# Designing a nanobody against a HicB family antitoxin

A lone isoleucine lies on a strand of this site, amid small residues and many glutamates, with helical surface nearby. It belongs to the target, a type II toxin-antitoxin system HicB family antitoxin from Nitrososphaerota, possibly just one domain of it. Every structure and binding effect described here is a computational prediction, not a measurement.

Target sequence: MAEKRKFTIRIQKAPEGGYSGQCLELPGAISEGETIKELKKNMTEAIELVLESLEEDAKKYKKMVIEIPN

Starting nanobody: QVQLQESGGGLVQAGDSLRLSCAASGRTFSDYRMGWFRQAPGKEREFVAASFVGAYYADSVKGRFTISRNNAKNTVYLQMNSLKPEDTAVYYCVAVNRKRGYAAGLPRAYDYWGQGTQVTVSS

Numbering is sequential along each chain rather than by an antibody scheme. All mutations are in the nanobody, and each mutant is built on the reference, the best design so far. The first reference is the starting nanobody, which has no reliable modelled pose.

## Methionine in place of Phe52, isoleucine in place of Leu106

I'd call this pair neutral for predicted binding. Both mutations, in CDR2 and CDR3 respectively, keep hydrophobic side chains, and the nanobody still finds no convincing position on the target.

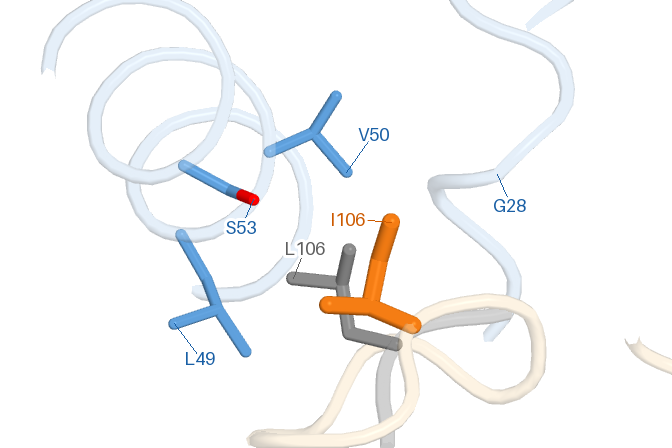
Isoleucine in place of Leu106 near the target's Leu49, Val50 and Ser53, with the old side chain gray, the new one orange and target residues blue. Here and below, any dashes link polar atoms that lie close in one sampled model; the description keeps to bonds found in a majority of the models.

## Leucine in place of Tyr56, histidine in place of Tyr102

This mutant's predicted binding parallels the reference. Replacing a tyrosine in each of CDR2 and CDR3 leaves the pose uncertain, with no contacts to interpret.

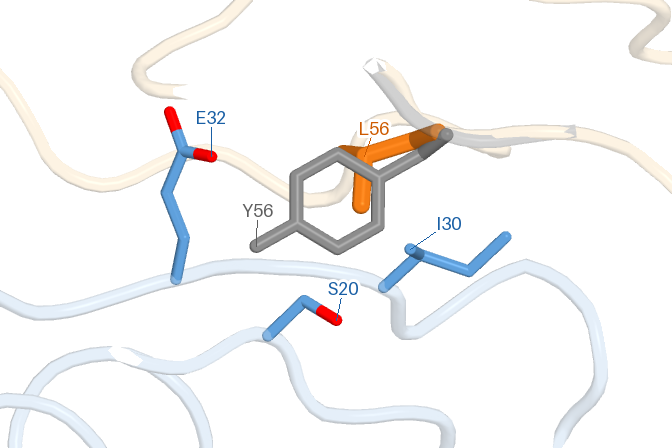
Leucine in place of Tyr56 near the target's Ser20, Ile30 and Glu32, with the old binder laid onto the new pose.

## Tryptophan in place of Tyr102, threonine in place of Gly105

Consider these CDR3 mutations, which tend to leave modelled binding alone. A larger ring and a less flexible backbone do not settle the docking.

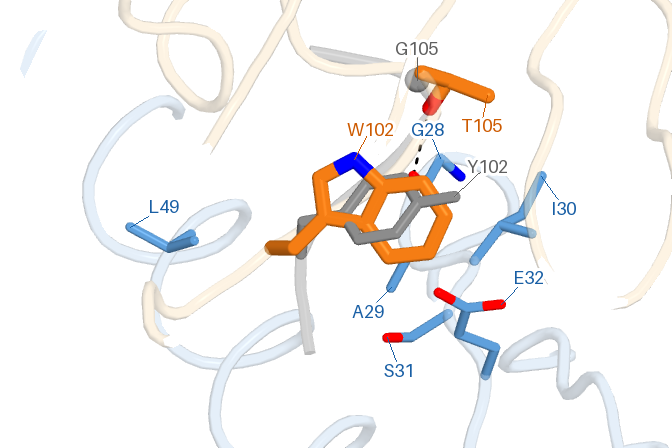
Tryptophan in place of Tyr102 and threonine in place of Gly105, with the target's Gly28 to Glu32 and Leu49.

## Histidine in place of Tyr56

Against the reference, the His56 mutant ties on predicted affinity. Its smaller, more polar CDR2 ring brings no dependable pose, so the starting nanobody remains the reference.

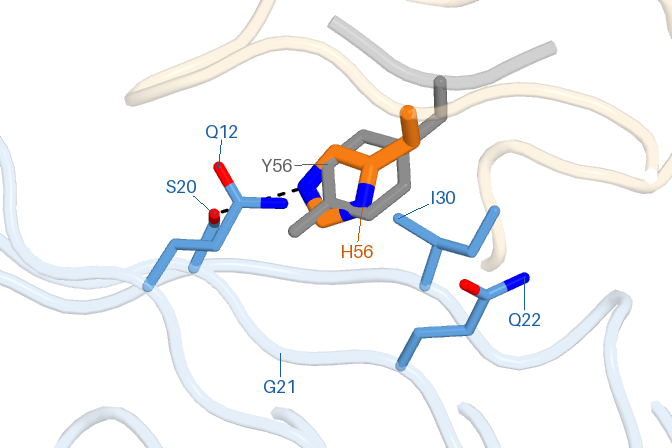
Histidine in place of Tyr56 near the target's Ser20, Gln22 and Ile30.

## Histidine in place of Tyr102, valine in place of Leu106

I'd call this CDR3 pair a winner for predicted binding, and it becomes the reference. A credible pose appears: His102 forms a backbone-to-backbone hydrogen bond with the target's Ile30 and rests against Ile30 and Ser31, while Val106 meets the target's helical Ser53. Smaller side chains may let the loop lie closer. His102 brought no gain alongside Leu56, and neither mutation can be credited alone.

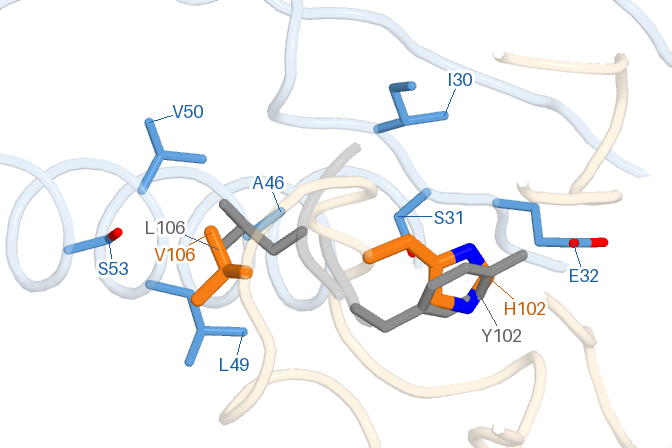
Histidine in place of Tyr102 and valine in place of Leu106, with the target's Ile30, Ser31, Leu49 and Ser53.

## Glycine in place of Arg33, tyrosine in place of His102

This mutant's computed binding underperforms the reference, and the pose becomes unreliable. Glycine cannot make the salt bridge from CDR1's Arg33 to the target's Glu32, and tyrosine may fit the strand less well than histidine. Either could be responsible.

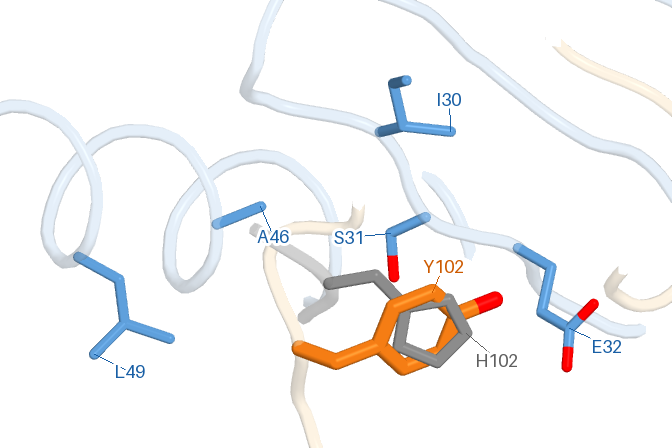
Tyrosine in place of His102 near the target's Ile30, Ser31 and Glu32.

## Serine in place of Tyr56, serine in place of Arg108

Consider these two serines, which tend to worsen predicted binding. In the reference, Tyr56 lies against the target's Ile30, and CDR3's Arg108 pairs with its Glu52 and Glu56. Serine offers neither ring nor charge, which may explain why the docking turns uncertain.

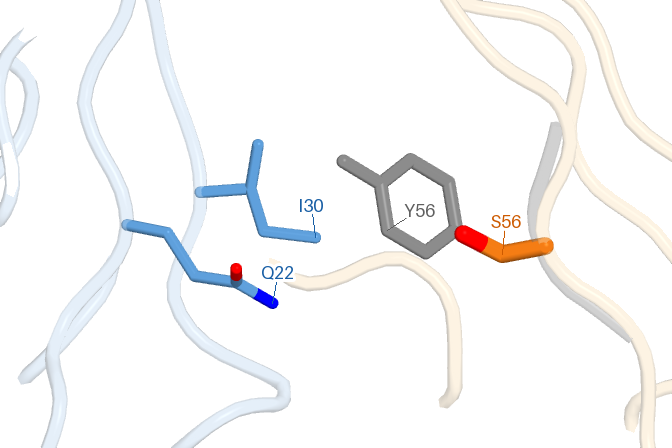
Serine in place of Tyr56 near the target's Gln22 and Ile30, with the mutant laid onto the earlier pose.

## Phenylalanine in place of Gly101

Against the reference, the Phe101 mutant loses on predicted affinity. The backbone of Gly101 in CDR3 hydrogen-bonds to the target's Glu45. A bulky ring probably obstructs that close approach, and no trustworthy pose remains.

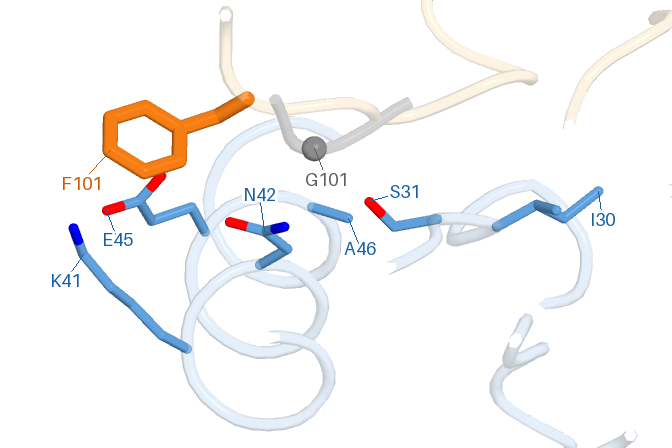
Phenylalanine in place of Gly101 near the target's Asn42, Glu45 and Ala46.

## Valine in place of Ala104

I'd call Val104 a winner for modelled binding, and it is carried forward. This CDR3 position keeps its backbone hydrogen bond to the target's Gly28 and now also packs against Gly28 and Ile30. Valine's extra methyl groups plausibly cover nonpolar surface beyond alanine's reach.

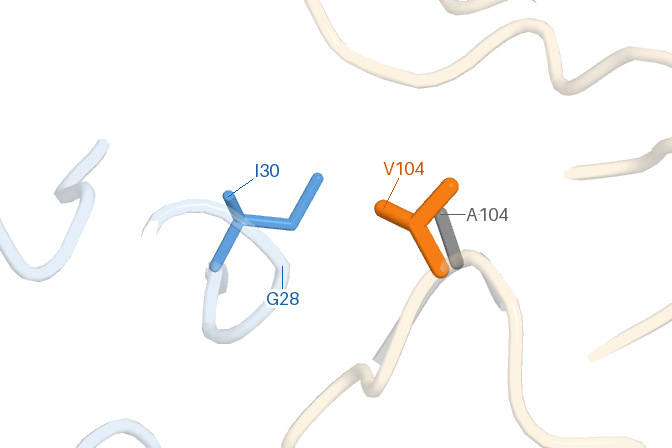
Valine in place of Ala104 beside the target's Gly28 and Ile30.

## Tyrosine in place of Lys99, tyrosine in place of Gly105

This CDR3 mutant's predicted binding outperforms the reference, which it replaces. Tyr99 keeps lysine's backbone hydrogen bond to the target's Asn42 and adds packing along Glu32, Gly33 and Glu34. Tyr105 covers the target's Gly28, where glycine made no lasting contact. Target glycines leave backbone exposed, which may suit flat rings.

Elsewhere, the binder's Ala103 gains contact with the target's Val50. The gain comes despite binder residues Glu44 and Arg98 losing salt bridges to Lys60 and Glu34 respectively, and Arg100 no longer packing against Glu45.

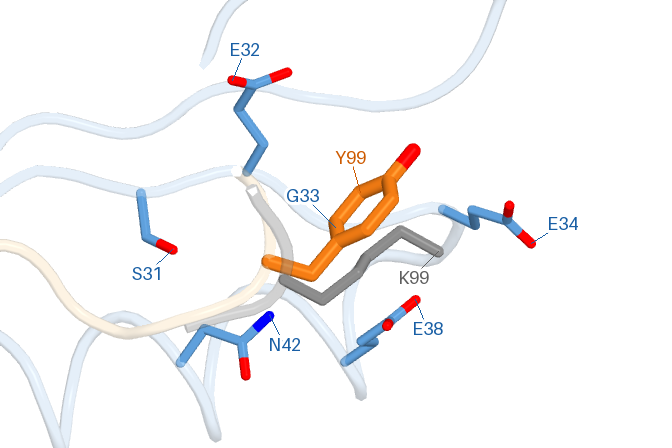
Tyrosine in place of Lys99 beside the target's Glu32, Gly33, Glu34 and Asn42.

## Phenylalanine in place of Tyr56, histidine in place of Arg98

Consider this pair, which tends to worsen predicted binding sharply. Phe56 still touches the target's Ile30. In CDR3, His98 still packs against the target's Glu32, but a hydrogen bond replaces arginine's salt bridge. The binder's Tyr99 gains a hydrogen bond to Glu34, while its Ala103 leaves Val50. Lost positive charge is a likely cause, though the missing tyrosine hydroxyl may contribute.

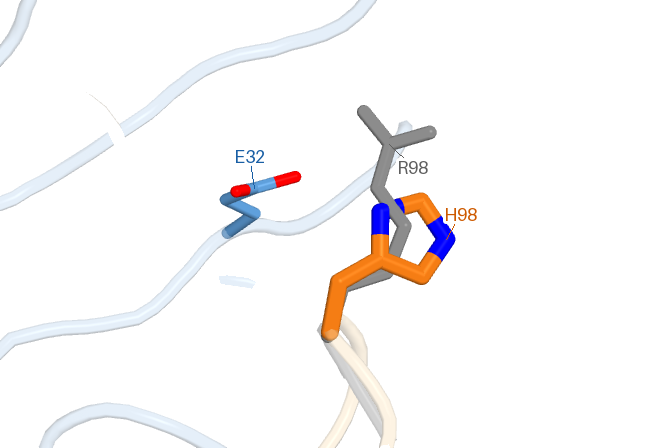
Histidine in place of Arg98 beside the target's Glu32.

## Isoleucine in place of Val53, serine in place of Gly101

Against the reference, this mutant loses heavily on computed affinity, and its pose is doubtful. CDR2's Val53 fits against the target's Ser20 and Glu32, and Gly101 bonds to its Glu45. Both replacements are larger and could crowd these contacts. Crowding at 101 would agree with the phenylalanine result.

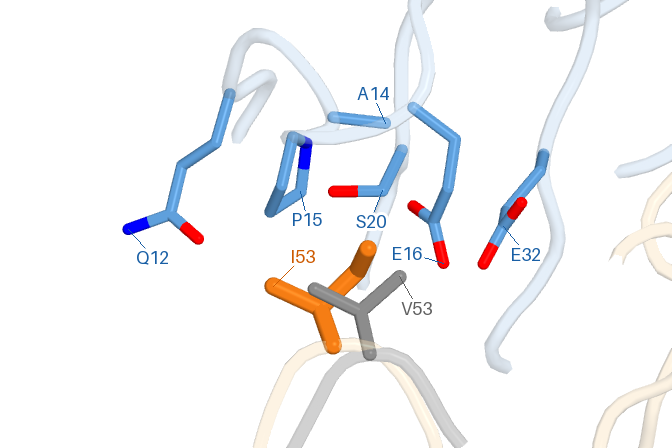
Isoleucine in place of Val53 near the target's Glu16, Ser20 and Glu32.

## Isoleucine in place of Arg33, asparagine in place of Arg98

I'd call this pair a heavy loser for predicted binding. Both arginines form salt bridges with the target's Glu32, and the neutral replacements yield no reliable pose. That carboxylate appears to need a positive partner.

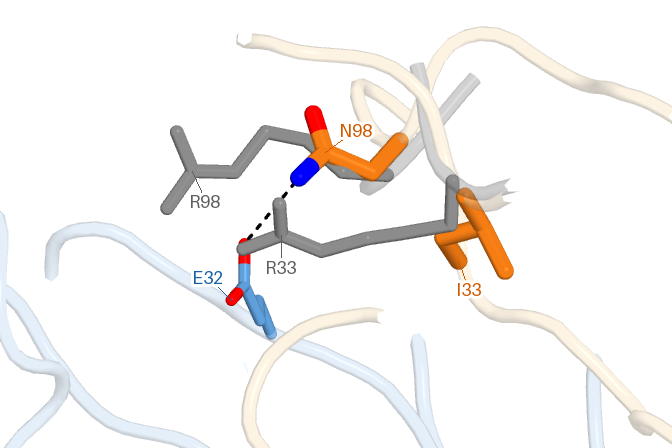
Isoleucine in place of Arg33 and asparagine in place of Arg98, with the target's Glu32.

## Threonine in place of Ala55, histidine in place of Asn97

This mutant's predicted binding outperforms the reference, and both mutations are kept. Neither position, in CDR2 and CDR3 respectively, touches the target consistently before or after. The binder's framework Glu44 regains its salt bridge to Lys60, while its Val53 and His102 lose contact with Ser20 and Ser31 respectively. These shifts do not clearly explain the gain.

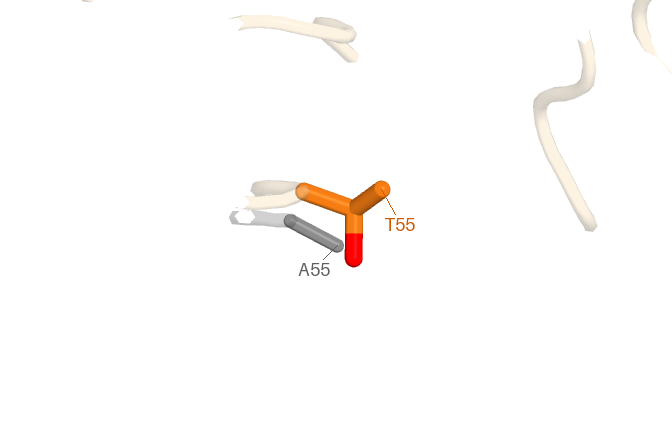
Threonine in place of Ala55, with no target residue close enough to draw.

## Serine in place of Tyr56

Consider Ser56 on its own, which tends to worsen modelled binding. Tyrosine reaches the target's Ile30, whereas serine makes no persistent contact. This isolates the mutation and suggests that covering Ile30 from CDR2 matters.

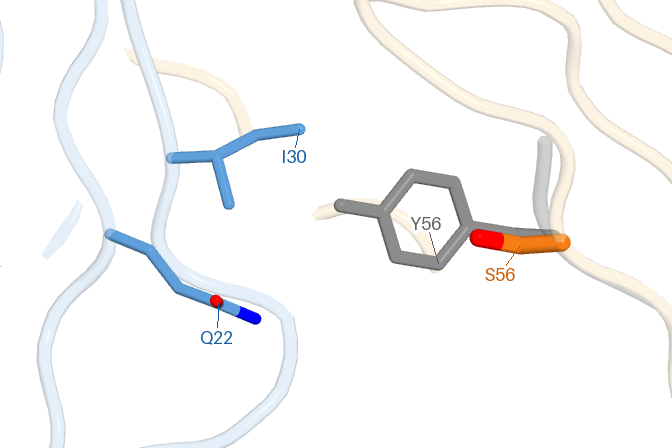
Serine in place of Tyr56 near the target's Gln22 and Ile30.

## Tryptophan in place of Arg33, glutamine in place of Arg98

Against the reference, this mutant loses badly on predicted affinity and has no secure pose. Each arginine in the reference pairs with both Glu16 and Glu32 of the target. Neither bulk nor a neutral hydrogen-bonding group seems to substitute for charge.

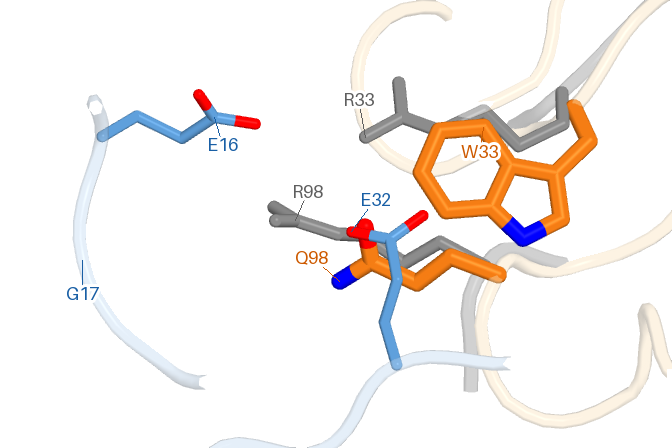
Tryptophan in place of Arg33 and glutamine in place of Arg98 near the target's Glu16 and Glu32, with the mutant laid onto the earlier pose.

## Histidine in place of Arg100, threonine in place of Val104

I'd call this CDR3 pair a major loser for predicted binding. His100 keeps the backbone hydrogen bond to the target's Ser31 but lacks arginine's salt bridge to Glu45. Thr104 keeps its backbone bond to the target's Gly28 and its contact with Ile30, but stops packing against Gly28.

The binder's Ala103 also leaves Leu49, although its Val53 regains Ser20 and its Arg98 adds hydrogen bonds to the backbone of Gly17 and Glu32. Lost charge and a hydroxyl on nonpolar surface may both count.

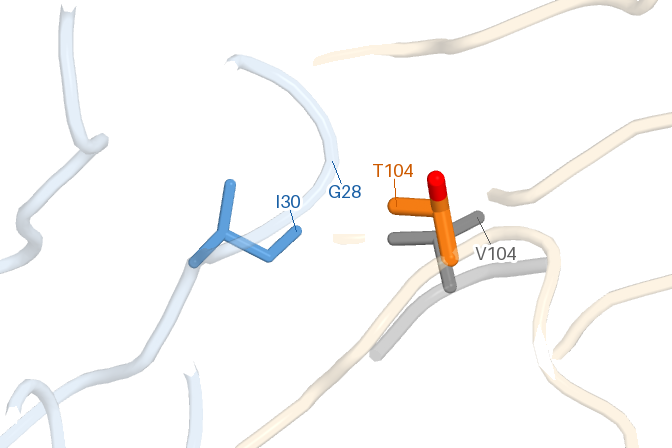
Threonine in place of Val104 beside the target's Gly28 and Ile30.

## Threonine in place of Tyr99

The Thr99 mutant's predicted binding underperforms the reference. The backbone hydrogen bond to the target's Asn42 survives, but packing along Glu32, Gly33 and Glu34 disappears. The binder's Arg98 gains a salt bridge to Glu34 and stops packing against Glu32. The ring's broad coverage seems worth more than that new ion pair.

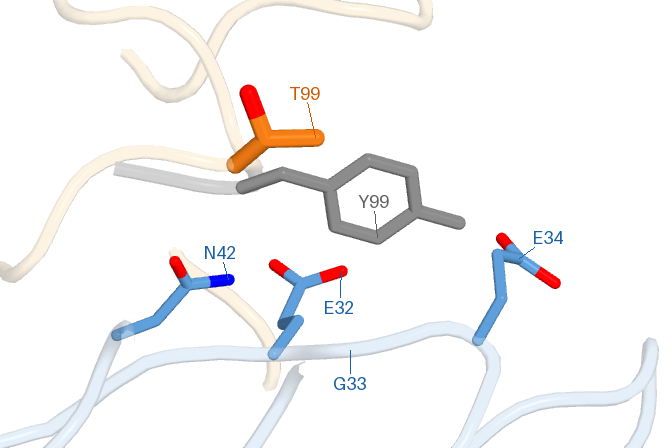
Threonine in place of Tyr99 near the target's Glu32, Gly33, Glu34 and Asn42.

## The resulting design

The best design carries Thr55, His97, Tyr99, His102, Val104, Tyr105 and Val106. Its predicted binding is far better than the starting nanobody's, and its modelled interface is moderately confident.

Final sequence: QVQLQESGGGLVQAGDSLRLSCAASGRTFSDYRMGWFRQAPGKEREFVAASFVGTYYADSVKGRFTISRNNAKNTVYLQMNSLKPEDTAVYYCVAVHRYRGHAVYVPRAYDYWGQGTQVTVSS

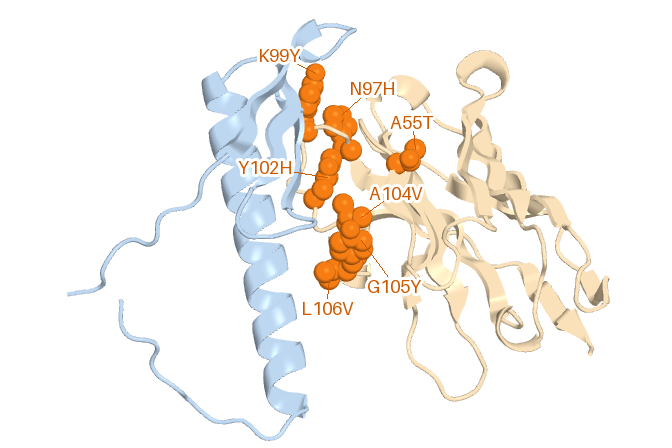
The final complex, with the target pale blue, the binder pale orange and side chains that differ from the start as orange spheres.

## What this target wants

The predictions favor positive charge facing the target's glutamates: binder Arg33 and Arg98 at Glu16 and Glu32, Arg100 at Glu45, and Arg108 at Glu52. Every mutant that removes one of these arginines fares worse, though each includes a second mutation.

They also favor a CDR3 that makes backbone hydrogen bonds along the target's Gly28 to Ser31 and to its Asn42 and Glu45, with glycine at binder position 101. The target's Ile30 is best covered by nonpolar and ring side chains, here Phe52, Tyr56, His102 and Val104. The binder's Tyr99 and Tyr105 suit the surfaces around the target's Gly33 and Gly28, while compact Ala103 and Val106 meet the helix at Leu49, Val50 and Ser53.

On these predictions, avoid neutralizing the interface arginines, adding a side chain at 101, or trading the rings at 56 and 99 for small polar residues.